# Fitting an antibody to S100-A8

The target is S100-A8, a small protein of the calcium-binding S100 family, here from Pecora, a group of ruminants. The site spans one face of a helix, the loop that follows it, and a second loop farther along the chain.

Target sequence: MLTDLESAINSLIDVFHKYSLLRGNYHAVYRDDLKKLLETECPKYMKKKDADTWFKELDINQDGGINFEEFLVLVIKVGLAAHEDIHKE

The starting binder is an antibody Fv: VH: QVQLQESGPGLVKPSETLSLTCTVSGGSISGHLLSWIRQPPGKGLEWIGYIYRPRVTNYNPSLKSRVTISVDTAKNQFSLNLNSVTAADTAVYYCARTYQSKDYETGKITIEAVWGQGTPVTVSS VL: DIVMTQSPLSLPVTPGEPASMSCRSSQSLLAGKDDTLLDWYLQKPGQSPQLLIYLVSNRASGVSDRFSGSGSGTNFTLKISRVEAEDVGVYYCMQHNQLPFTFGPGTKVDIK

The predicted pose of the binder on its target:
Amino acid sequence: MLTDLESAINSLIDVFHKYSLLRGNYHAVYRDDLKKLLETECPKYMKKKDADTWFKELDINQDGGINFEEFLVLVIKVGLAAHEDIHKE
Amino acid sequence: QVQLQESGPGLVKPSETLSLTCTVSGGSISGHLLSWIRQPPGKGLEWIGYIYRPRVTNYNPSLKSRVTISVDTAKNQFSLNLNSVTAADTAVYYCARTYQSKDYETGKITIEAVWGQGTPVTVSS
Amino acid sequence: DIVMTQSPLSLPVTPGEPASMSCRSSQSLLAGKDDTLLDWYLQKPGQSPQLLIYLVSNRASGVSDRFSGSGSGTNFTLKISRVEAEDVGVYYCMQHNQLPFTFGPGTKVDIK
């Protein structure tokens, strides 16, 4: 039986691979695939910043693909925004 | 040494469901890309779809919603179901397991693939 | 769908001599800055396909250095520096830059 944290981490891994495997490379999410990820998985939090801006910020090593570590940076930024939202009002 | 072996009926009637199982020995299915590919008689290869961890699947749109790929981790097996078959589905069916590793120091990706021997399936009344 | 074509469809070869075949895609197979998502498979007579070259130019484990791949964008080449009898079979290129993944029609290599 997975703990709640283990289950959440597995869900993040699955989201990453849903888009990395669009090209059969489970180590990278490419620019157009990141756009799909943002539009499908994070629509609420992406209206202020377009996908190309996100890609440039997340592609830290500038190899043209987002690896899992860089994807976690997105998760941190979205998670902080979401956490703040639940404390409003 | 990893080996894959397809199994299932070799003859299926039109409109029925084709069900095949791939048994993996000498290695695990966990964390691997598990695919089905087919080859009609005398023709080339057609990608059917894959499954990666049970929640990530993609299928060839040419097969639309007729295809389902699933895993049974306890038996180290994965399966193909293809509904409503016709003569056009006659082919040799292959399962395959793909692994990708990344060299931390160079960033180089290495791909390994193991295919089963293939199992012929005829759709005929 | 990305359409893959291969030329020639039939390639008679003489053992000891070089051989070359080409693969073309209907769209660029470049992903990111450096990843070109084109693989080559060999299907020997009576056998299942086996991975030969991945990502244009990388030999799969156990594949002889007589095989080399090259190309970019939409045009790719597989070369055999010295053909051996065991090289007989059908060579398929495959793209995985866009779903559905697609194979070329194959180049059948036979001893003349």

All structures and binding effects described here come from a computer model, and none has been measured in a laboratory. Heavy-chain residues carry the prefix H:, light-chain residues carry L:, and target residues have no prefix. Numbering is sequential along each chain.

## The loop from Arg23 to Tyr26

L:His96, in CDR-L3, hydrogen-bonds to the backbone of Arg23. Would changing L:His96 to Trp disrupt binding?

Prediction: No, binding looks undisturbed. The larger ring gives up that bond and rests against Gly24 and Asn25, while L:Leu37 loses Arg23 and L:Phe101 loses Leu22. Gains and losses may cancel, and the change is not kept.

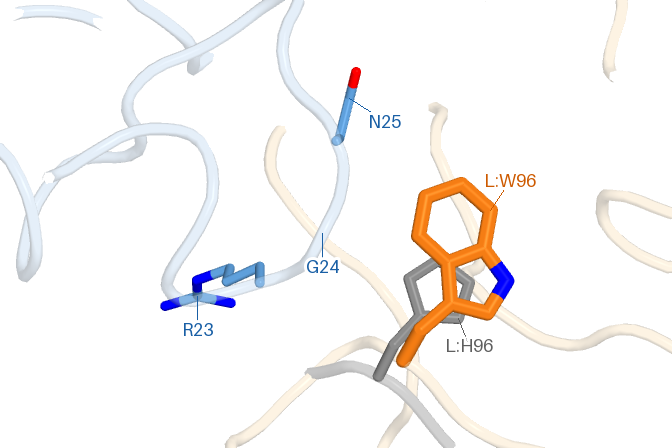
L:His96 to Trp beside Arg23, Gly24 and Asn25, with the old side chain gray, the new one orange and target residues blue. In every panel, a dashed line is a polar contact in that particular model; the text goes by what most predictions agree on, which may be fewer bonds.

In CDR-H3, H:Thr98 and H:Tyr99 only graze Tyr26. Does the mutant combining H:Thr98 to Ile and H:Tyr99 to Phe gain affinity?

Prediction: No, affinity is essentially unchanged. Both replacements still just brush Tyr26, so their added hydrophobicity probably finds little use. The starting design stays.

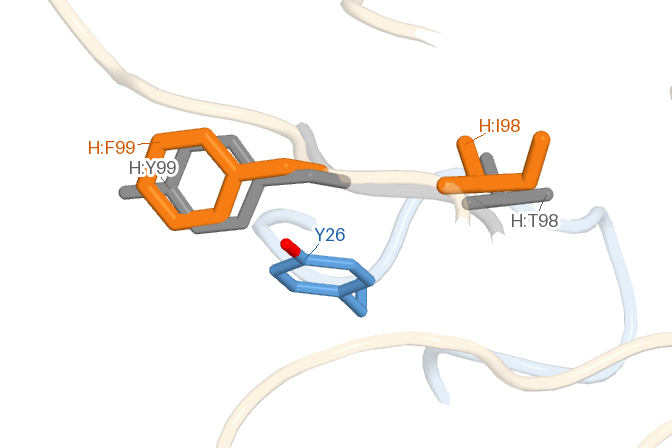
H:Thr98 to Ile and H:Tyr99 to Phe near Tyr26.

## Asp14 and the patch around Tyr30

H:Arg55, in CDR-H2, forms a salt bridge with Asp14, and L:Leu37, in CDR-L1, leans on Arg23. Is H:Arg55 to Asn together with L:Leu37 to Phe bad news for binding?

Prediction: No, it is good news: binding rises. The salt bridge goes, but L:Phe37 spreads across Arg23, Asn25 and Tyr30, and H:Val56 reaches His17. Broader packing may outweigh the lost charge pair, though neither change is tested alone. This mutant becomes the best design so far.

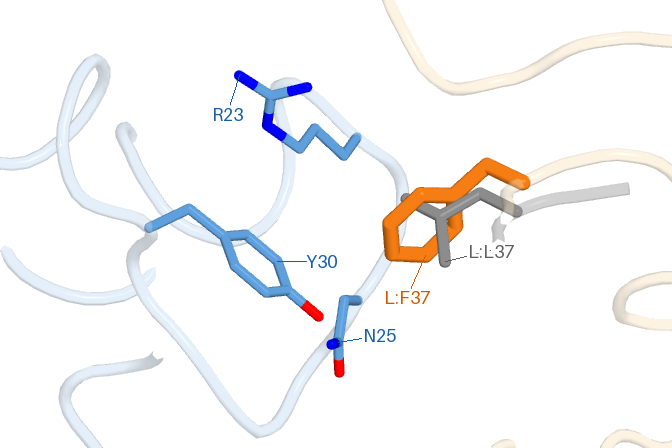
L:Leu37 to Phe with Arg23, Asn25 and Tyr30.

With that ring against Arg23, Asn25 and Tyr30, does L:Phe37 to His do anything to binding at all?

Prediction: Not really, it is about neutral. Histidine loses Asn25 but retains Arg23 and Tyr30, suggesting that a smaller, more polar ring can do much the same job. Phenylalanine stays.

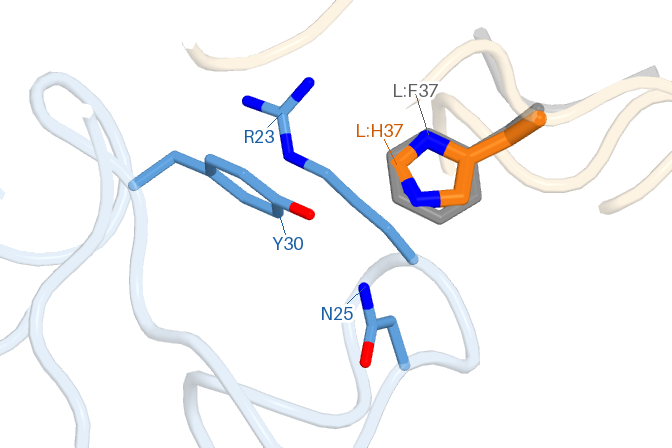
L:Phe37 to His beside Arg23, Asn25 and Tyr30.

## CDR-H3 against Tyr26

H:Tyr99 still makes only glancing contact with Tyr26. Can you say whether H:Tyr99 to Thr raises binding?

Prediction: It does. Threonine hardly meets Tyr26 either, but H:Ile109 now touches Asn25, L:Phe37 reaches Gly24, and L:His96 forms a backbone-to-backbone hydrogen bond with Gly24. Some packing against Asp14, Lys18 and His27 is lost. The benefit seems indirect: a smaller side chain may let the neighboring loops settle. This mutant is now the best design so far.

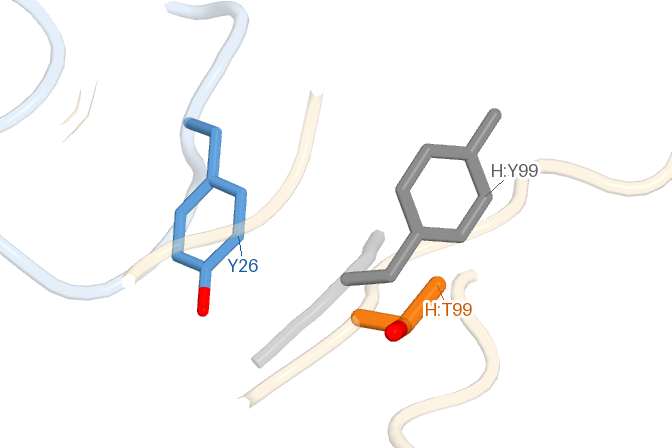
H:Tyr99 to Thr near Tyr26.

H:Gln100 hydrogen-bonds to the backbones of Gly24 and Tyr26 and lies against Tyr26. True or false: would H:Gln100 to His boost affinity?

Prediction: False; affinity drops sharply. Histidine still bonds to Gly24, contacts Gly24 through Tyr26, and uses its backbone to bond to Tyr26 and His27. Elsewhere, H:Val56 loses His17 and H:Ile109 loses Asn25. These contacts do not readily explain so large a fall, and the mutant is set aside.

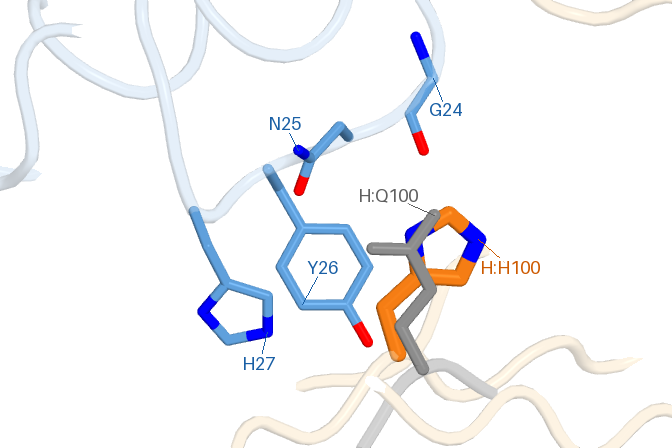
H:Gln100 to His with Gly24, Asn25, Tyr26 and His27.

H:Thr98 now touches Tyr26 and bonds to it through its own backbone, while H:Gln100 holds the backbones of Gly24 and Tyr26. Would H:Thr98 to Glu with H:Gln100 to Trp disrupt binding?

Prediction: Yes, binding weakens. H:Glu98 makes its backbone bond to Asn25 instead, and H:Trp100 covers Asn25, Tyr26 and His27 without glutamine's hydrogen bonds. Packing may be a poor substitute for those bonds, or the new charge may be costly. Neither change is kept.

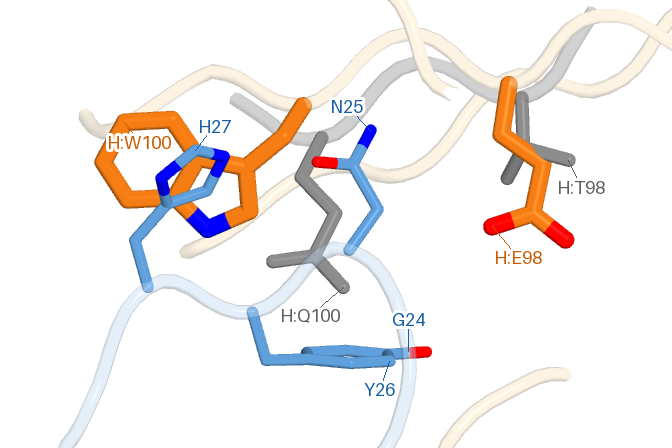
H:Thr98 to Glu and H:Gln100 to Trp along Gly24 through His27.

## Around Leu21 and Leu22

L:Gln98, in CDR-L3, scarcely reaches Leu22. Is L:Gln98 to Pro a gain-of-affinity change?

Prediction: No, it reduces affinity. Proline only skims Leu22 and Arg23. L:Leu99 gains a backbone bond with Leu22, but Arg23 loses its bond to L:Asn97 and its contact with L:Phe37. Proline restricts the backbone and may reshape this loop at Arg23's expense, so glutamine stays.

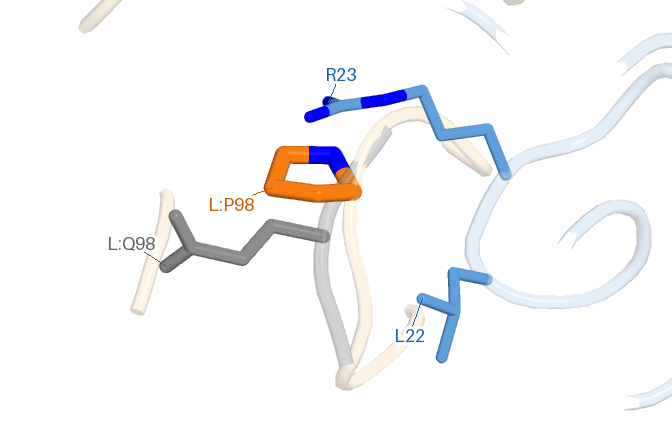
L:Gln98 to Pro beside Leu22 and Arg23.

H:Leu33, in CDR-H1, sits against Leu21 and Tyr26, and L:Asp35 hydrogen-bonds to Tyr30. Is H:Leu33 to Val plus L:Asp35 to Phe bad news for binding?

Prediction: Yes, binding suffers badly. Valine keeps both partners, but phenylalanine cannot supply the hydrogen bond and only grazes Asn25 and Tyr30. Neighboring contacts with Ile13, His17 and Gln62 also disappear. Trading a polar bond for a poorly seated ring is a plausible cause, though the shorter valine may contribute. Both changes are dropped.

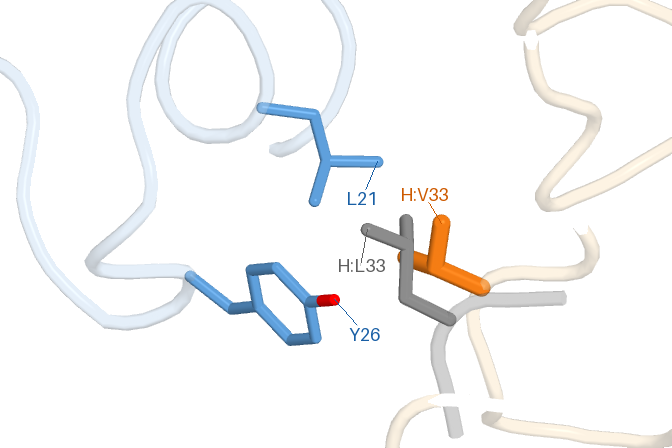
H:Leu33 to Val with Leu21 and Tyr26.

In CDR-H2, H:Tyr50 touches Leu21 and hydrogen-bonds to its backbone, while H:Tyr52 spans His17 and Leu21. Can you say whether H:Tyr50 to Trp with H:Tyr52 to Val raises binding?

Prediction: It doesn't; it lowers it greatly. Both replacements still meet Leu21, but the backbone bond is gone, valine falls short of His17, and H:Thr98 loses its bond to Tyr26. Enlarging one side chain while shrinking the other probably spoils the fit around the helix. The mutant is discarded.

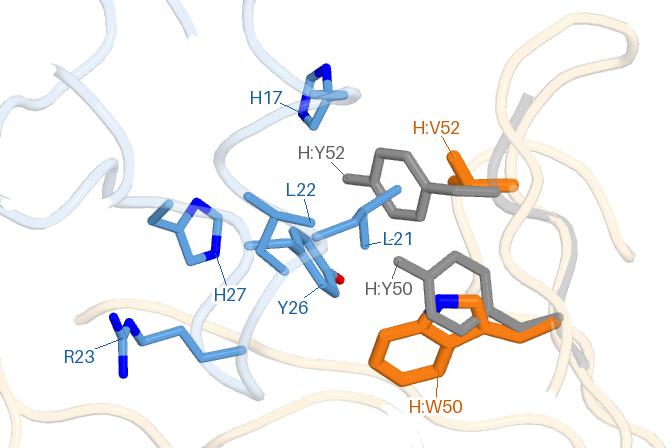
H:Tyr50 to Trp and H:Tyr52 to Val among target residues including His17, Leu21 and Tyr26.

L:Phe37 covers Arg23, Gly24, Asn25 and Tyr30, and L:Phe101 also touches Arg23. Does L:Phe37 to Asp with L:Phe101 to Trp do anything to binding?

Prediction: Yes, it weakens it. Despite their opposite charges, L:Asp37 hardly engages Arg23. L:Trp101 contacts Gly24, while L:His96 loses its hold there. The patch may need a ring at L:37, and tryptophan may crowd its neighbor, but the effects cannot be separated. Both phenylalanines stay.

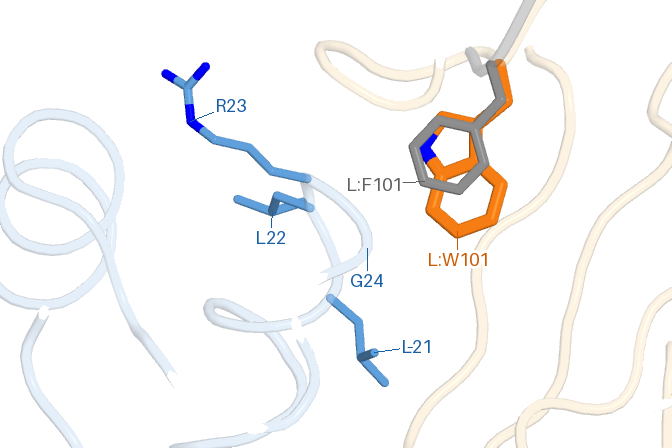
L:Phe101 to Trp alongside Leu21, Leu22, Arg23 and Gly24.

## The helix face and its adjoining loop

H:Val56 rests on Asp14 and His17. True or false: would H:Val56 to Ile boost affinity?

Prediction: False; affinity goes down. Isoleucine adds Lys18 and Leu21 to its partners, but H:Leu33 loses Leu21, H:Arg53 loses Ile13, and H:Thr98 loses its bond to Tyr26. The extra bulk seems to gain contact by displacing neighbors. Valine stays.

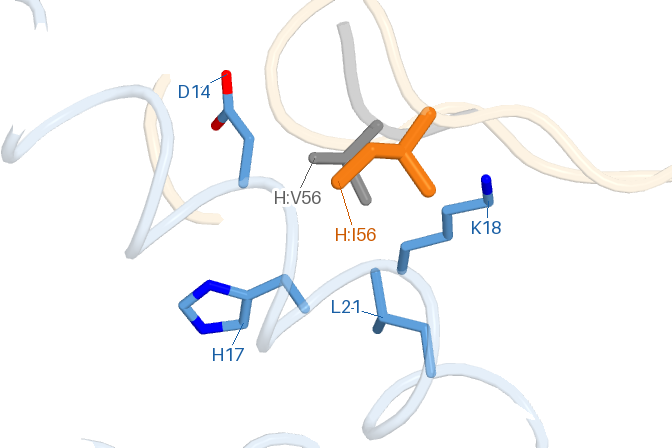
H:Val56 to Ile with Asp14, His17, Lys18 and Leu21.

H:Asn58 just brushes Leu21, and L:Leu99 lies against Leu22. Would H:Asn58 to Tyr with L:Leu99 to Pro disrupt binding?

Prediction: Yes, binding declines. Both new residues contact Leu22, so the contacts offer no clear explanation, although proline might strain CDR-L3. Neither change is carried forward.

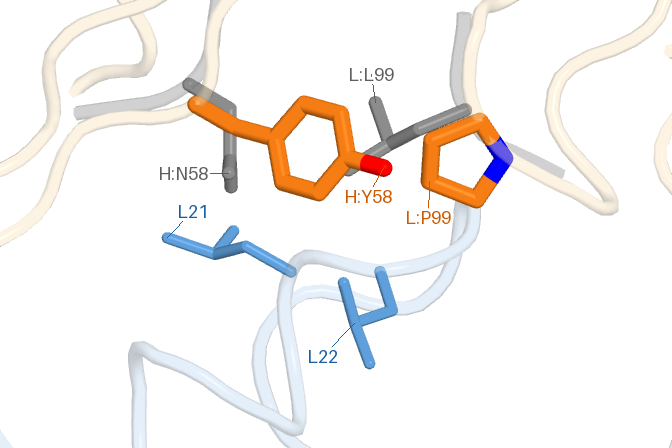
H:Asn58 to Tyr and L:Leu99 to Pro near Leu21 and Leu22.

H:Tyr50 bonds to the backbone of Leu21, H:Gln100 bonds to those of Gly24 and Tyr26, and L:Leu99 touches Leu22. Do H:Tyr50 to Met, H:Gln100 to His and L:Leu99 to Ala together gain affinity?

Prediction: Yes, affinity improves, making this the best design so far. H:Met50 contacts Leu21 without the hydrogen bond, and L:Ala99 pairs backbone to backbone with Leu22. H:His100 lies against Asn25 and Tyr26 and forms hydrogen bonds with Tyr26 and His27. H:Gly31 and H:Tyr52 also engage Tyr26, although L:Asp35 loses its bond to Tyr30.

The same histidine alone is predicted to be very damaging, so its setting matters. Flexible methionine and small alanine may allow a different seating of the target, but no single change can take the credit.

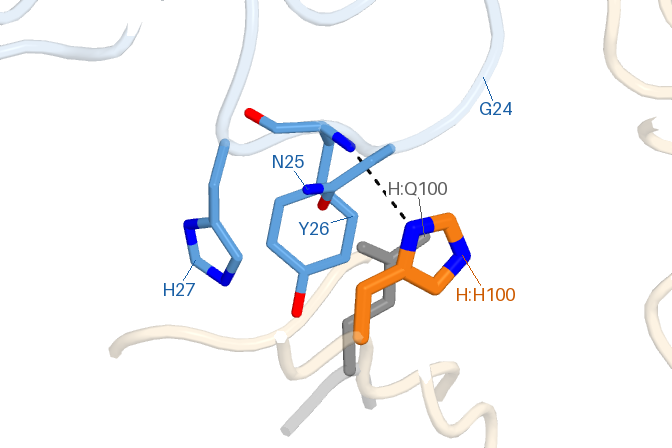
H:Gln100 to His beside Gly24, Asn25, Tyr26 and His27.

H:Asn55 grazes Asp14, H:His100 holds Asn25 through His27, and the backbone of L:Asn97 bonds to Arg23. Is combining H:Asn55 to Gly, H:His100 to Trp and L:Asn97 to Tyr bad news for binding?

Prediction: Yes, binding suffers. Glycine has no steady contact, tryptophan engages Gly24 through His27, and tyrosine adds packing against Arg23. However, H:Thr98 and L:Ala99 lose their backbone bonds, and H:Val56 loses Leu21. The larger rings may unseat these neighbors, or glycine may loosen CDR-H2. None of the changes is kept.

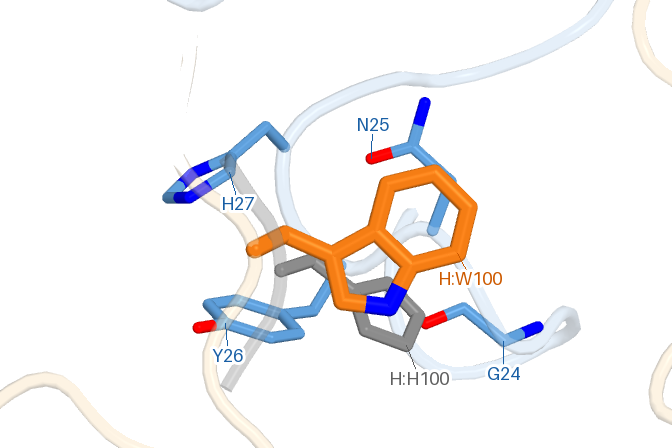
H:His100 to Trp with Gly24, Asn25, Tyr26 and His27.

## The interface as a whole

The best design overall carries H:Tyr50 to Met, H:Arg55 to Asn, H:Tyr99 to Thr, H:Gln100 to His, L:Leu37 to Phe and L:Leu99 to Ala. It is predicted to bind far better than the starting design, with a confidently modelled interface.

Final sequence: VH: QVQLQESGPGLVKPSETLSLTCTVSGGSISGHLLSWIRQPPGKGLEWIGMIYRPNVTNYNPSLKSRVTISVDTAKNQFSLNLNSVTAADTAVYYCARTTHSKDYETGKITIEAVWGQGTPVTVSS VL: DIVMTQSPLSLPVTPGEPASMSCRSSQSLLAGKDDTFLDWYLQKPGQSPQLLIYLVSNRASGVSDRFSGSGSGTNFTLKISRVEAEDVGVYYCMQHNQAPFTFGPGTKVDIK

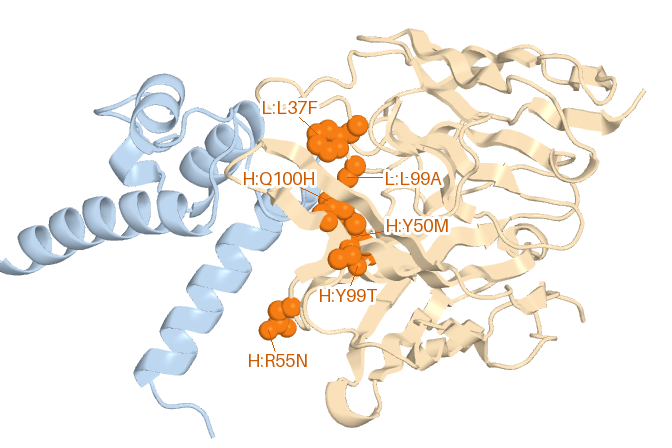
The final complex, with the target pale blue, the binder pale orange and side chains that differ from the start as orange spheres.

So what does this target want? On the helix, the predictions favor hydrophobic and aromatic side chains around Leu21, supplied by H:Leu33, H:Met50, H:Tyr52 and a compact H:Val56. At the edges, positively charged H:Arg53 and H:Lys102 pair with Asp14 and Asp63.

Along the loop, they favor a ring at L:37 facing Tyr30, a small residue such as threonine at H:99, and backbone hydrogen bonds from CDR-L3 and CDR-H3 to the stretch from Leu22 to His27. H:100 suits a moderately sized polar side chain: glutamine, or histidine when accompanied by H:Met50 and L:Ala99.

They disfavor extra bulk at H:56 and proline at L:98. With less certainty, because these come only in combinations, they also caution against tryptophan at H:50, H:100 or L:101, proline at L:99, removing the ring at H:52 or L:37, and phenylalanine at L:35. Above all, they favor side chains that fit while leaving their neighbors' contacts intact.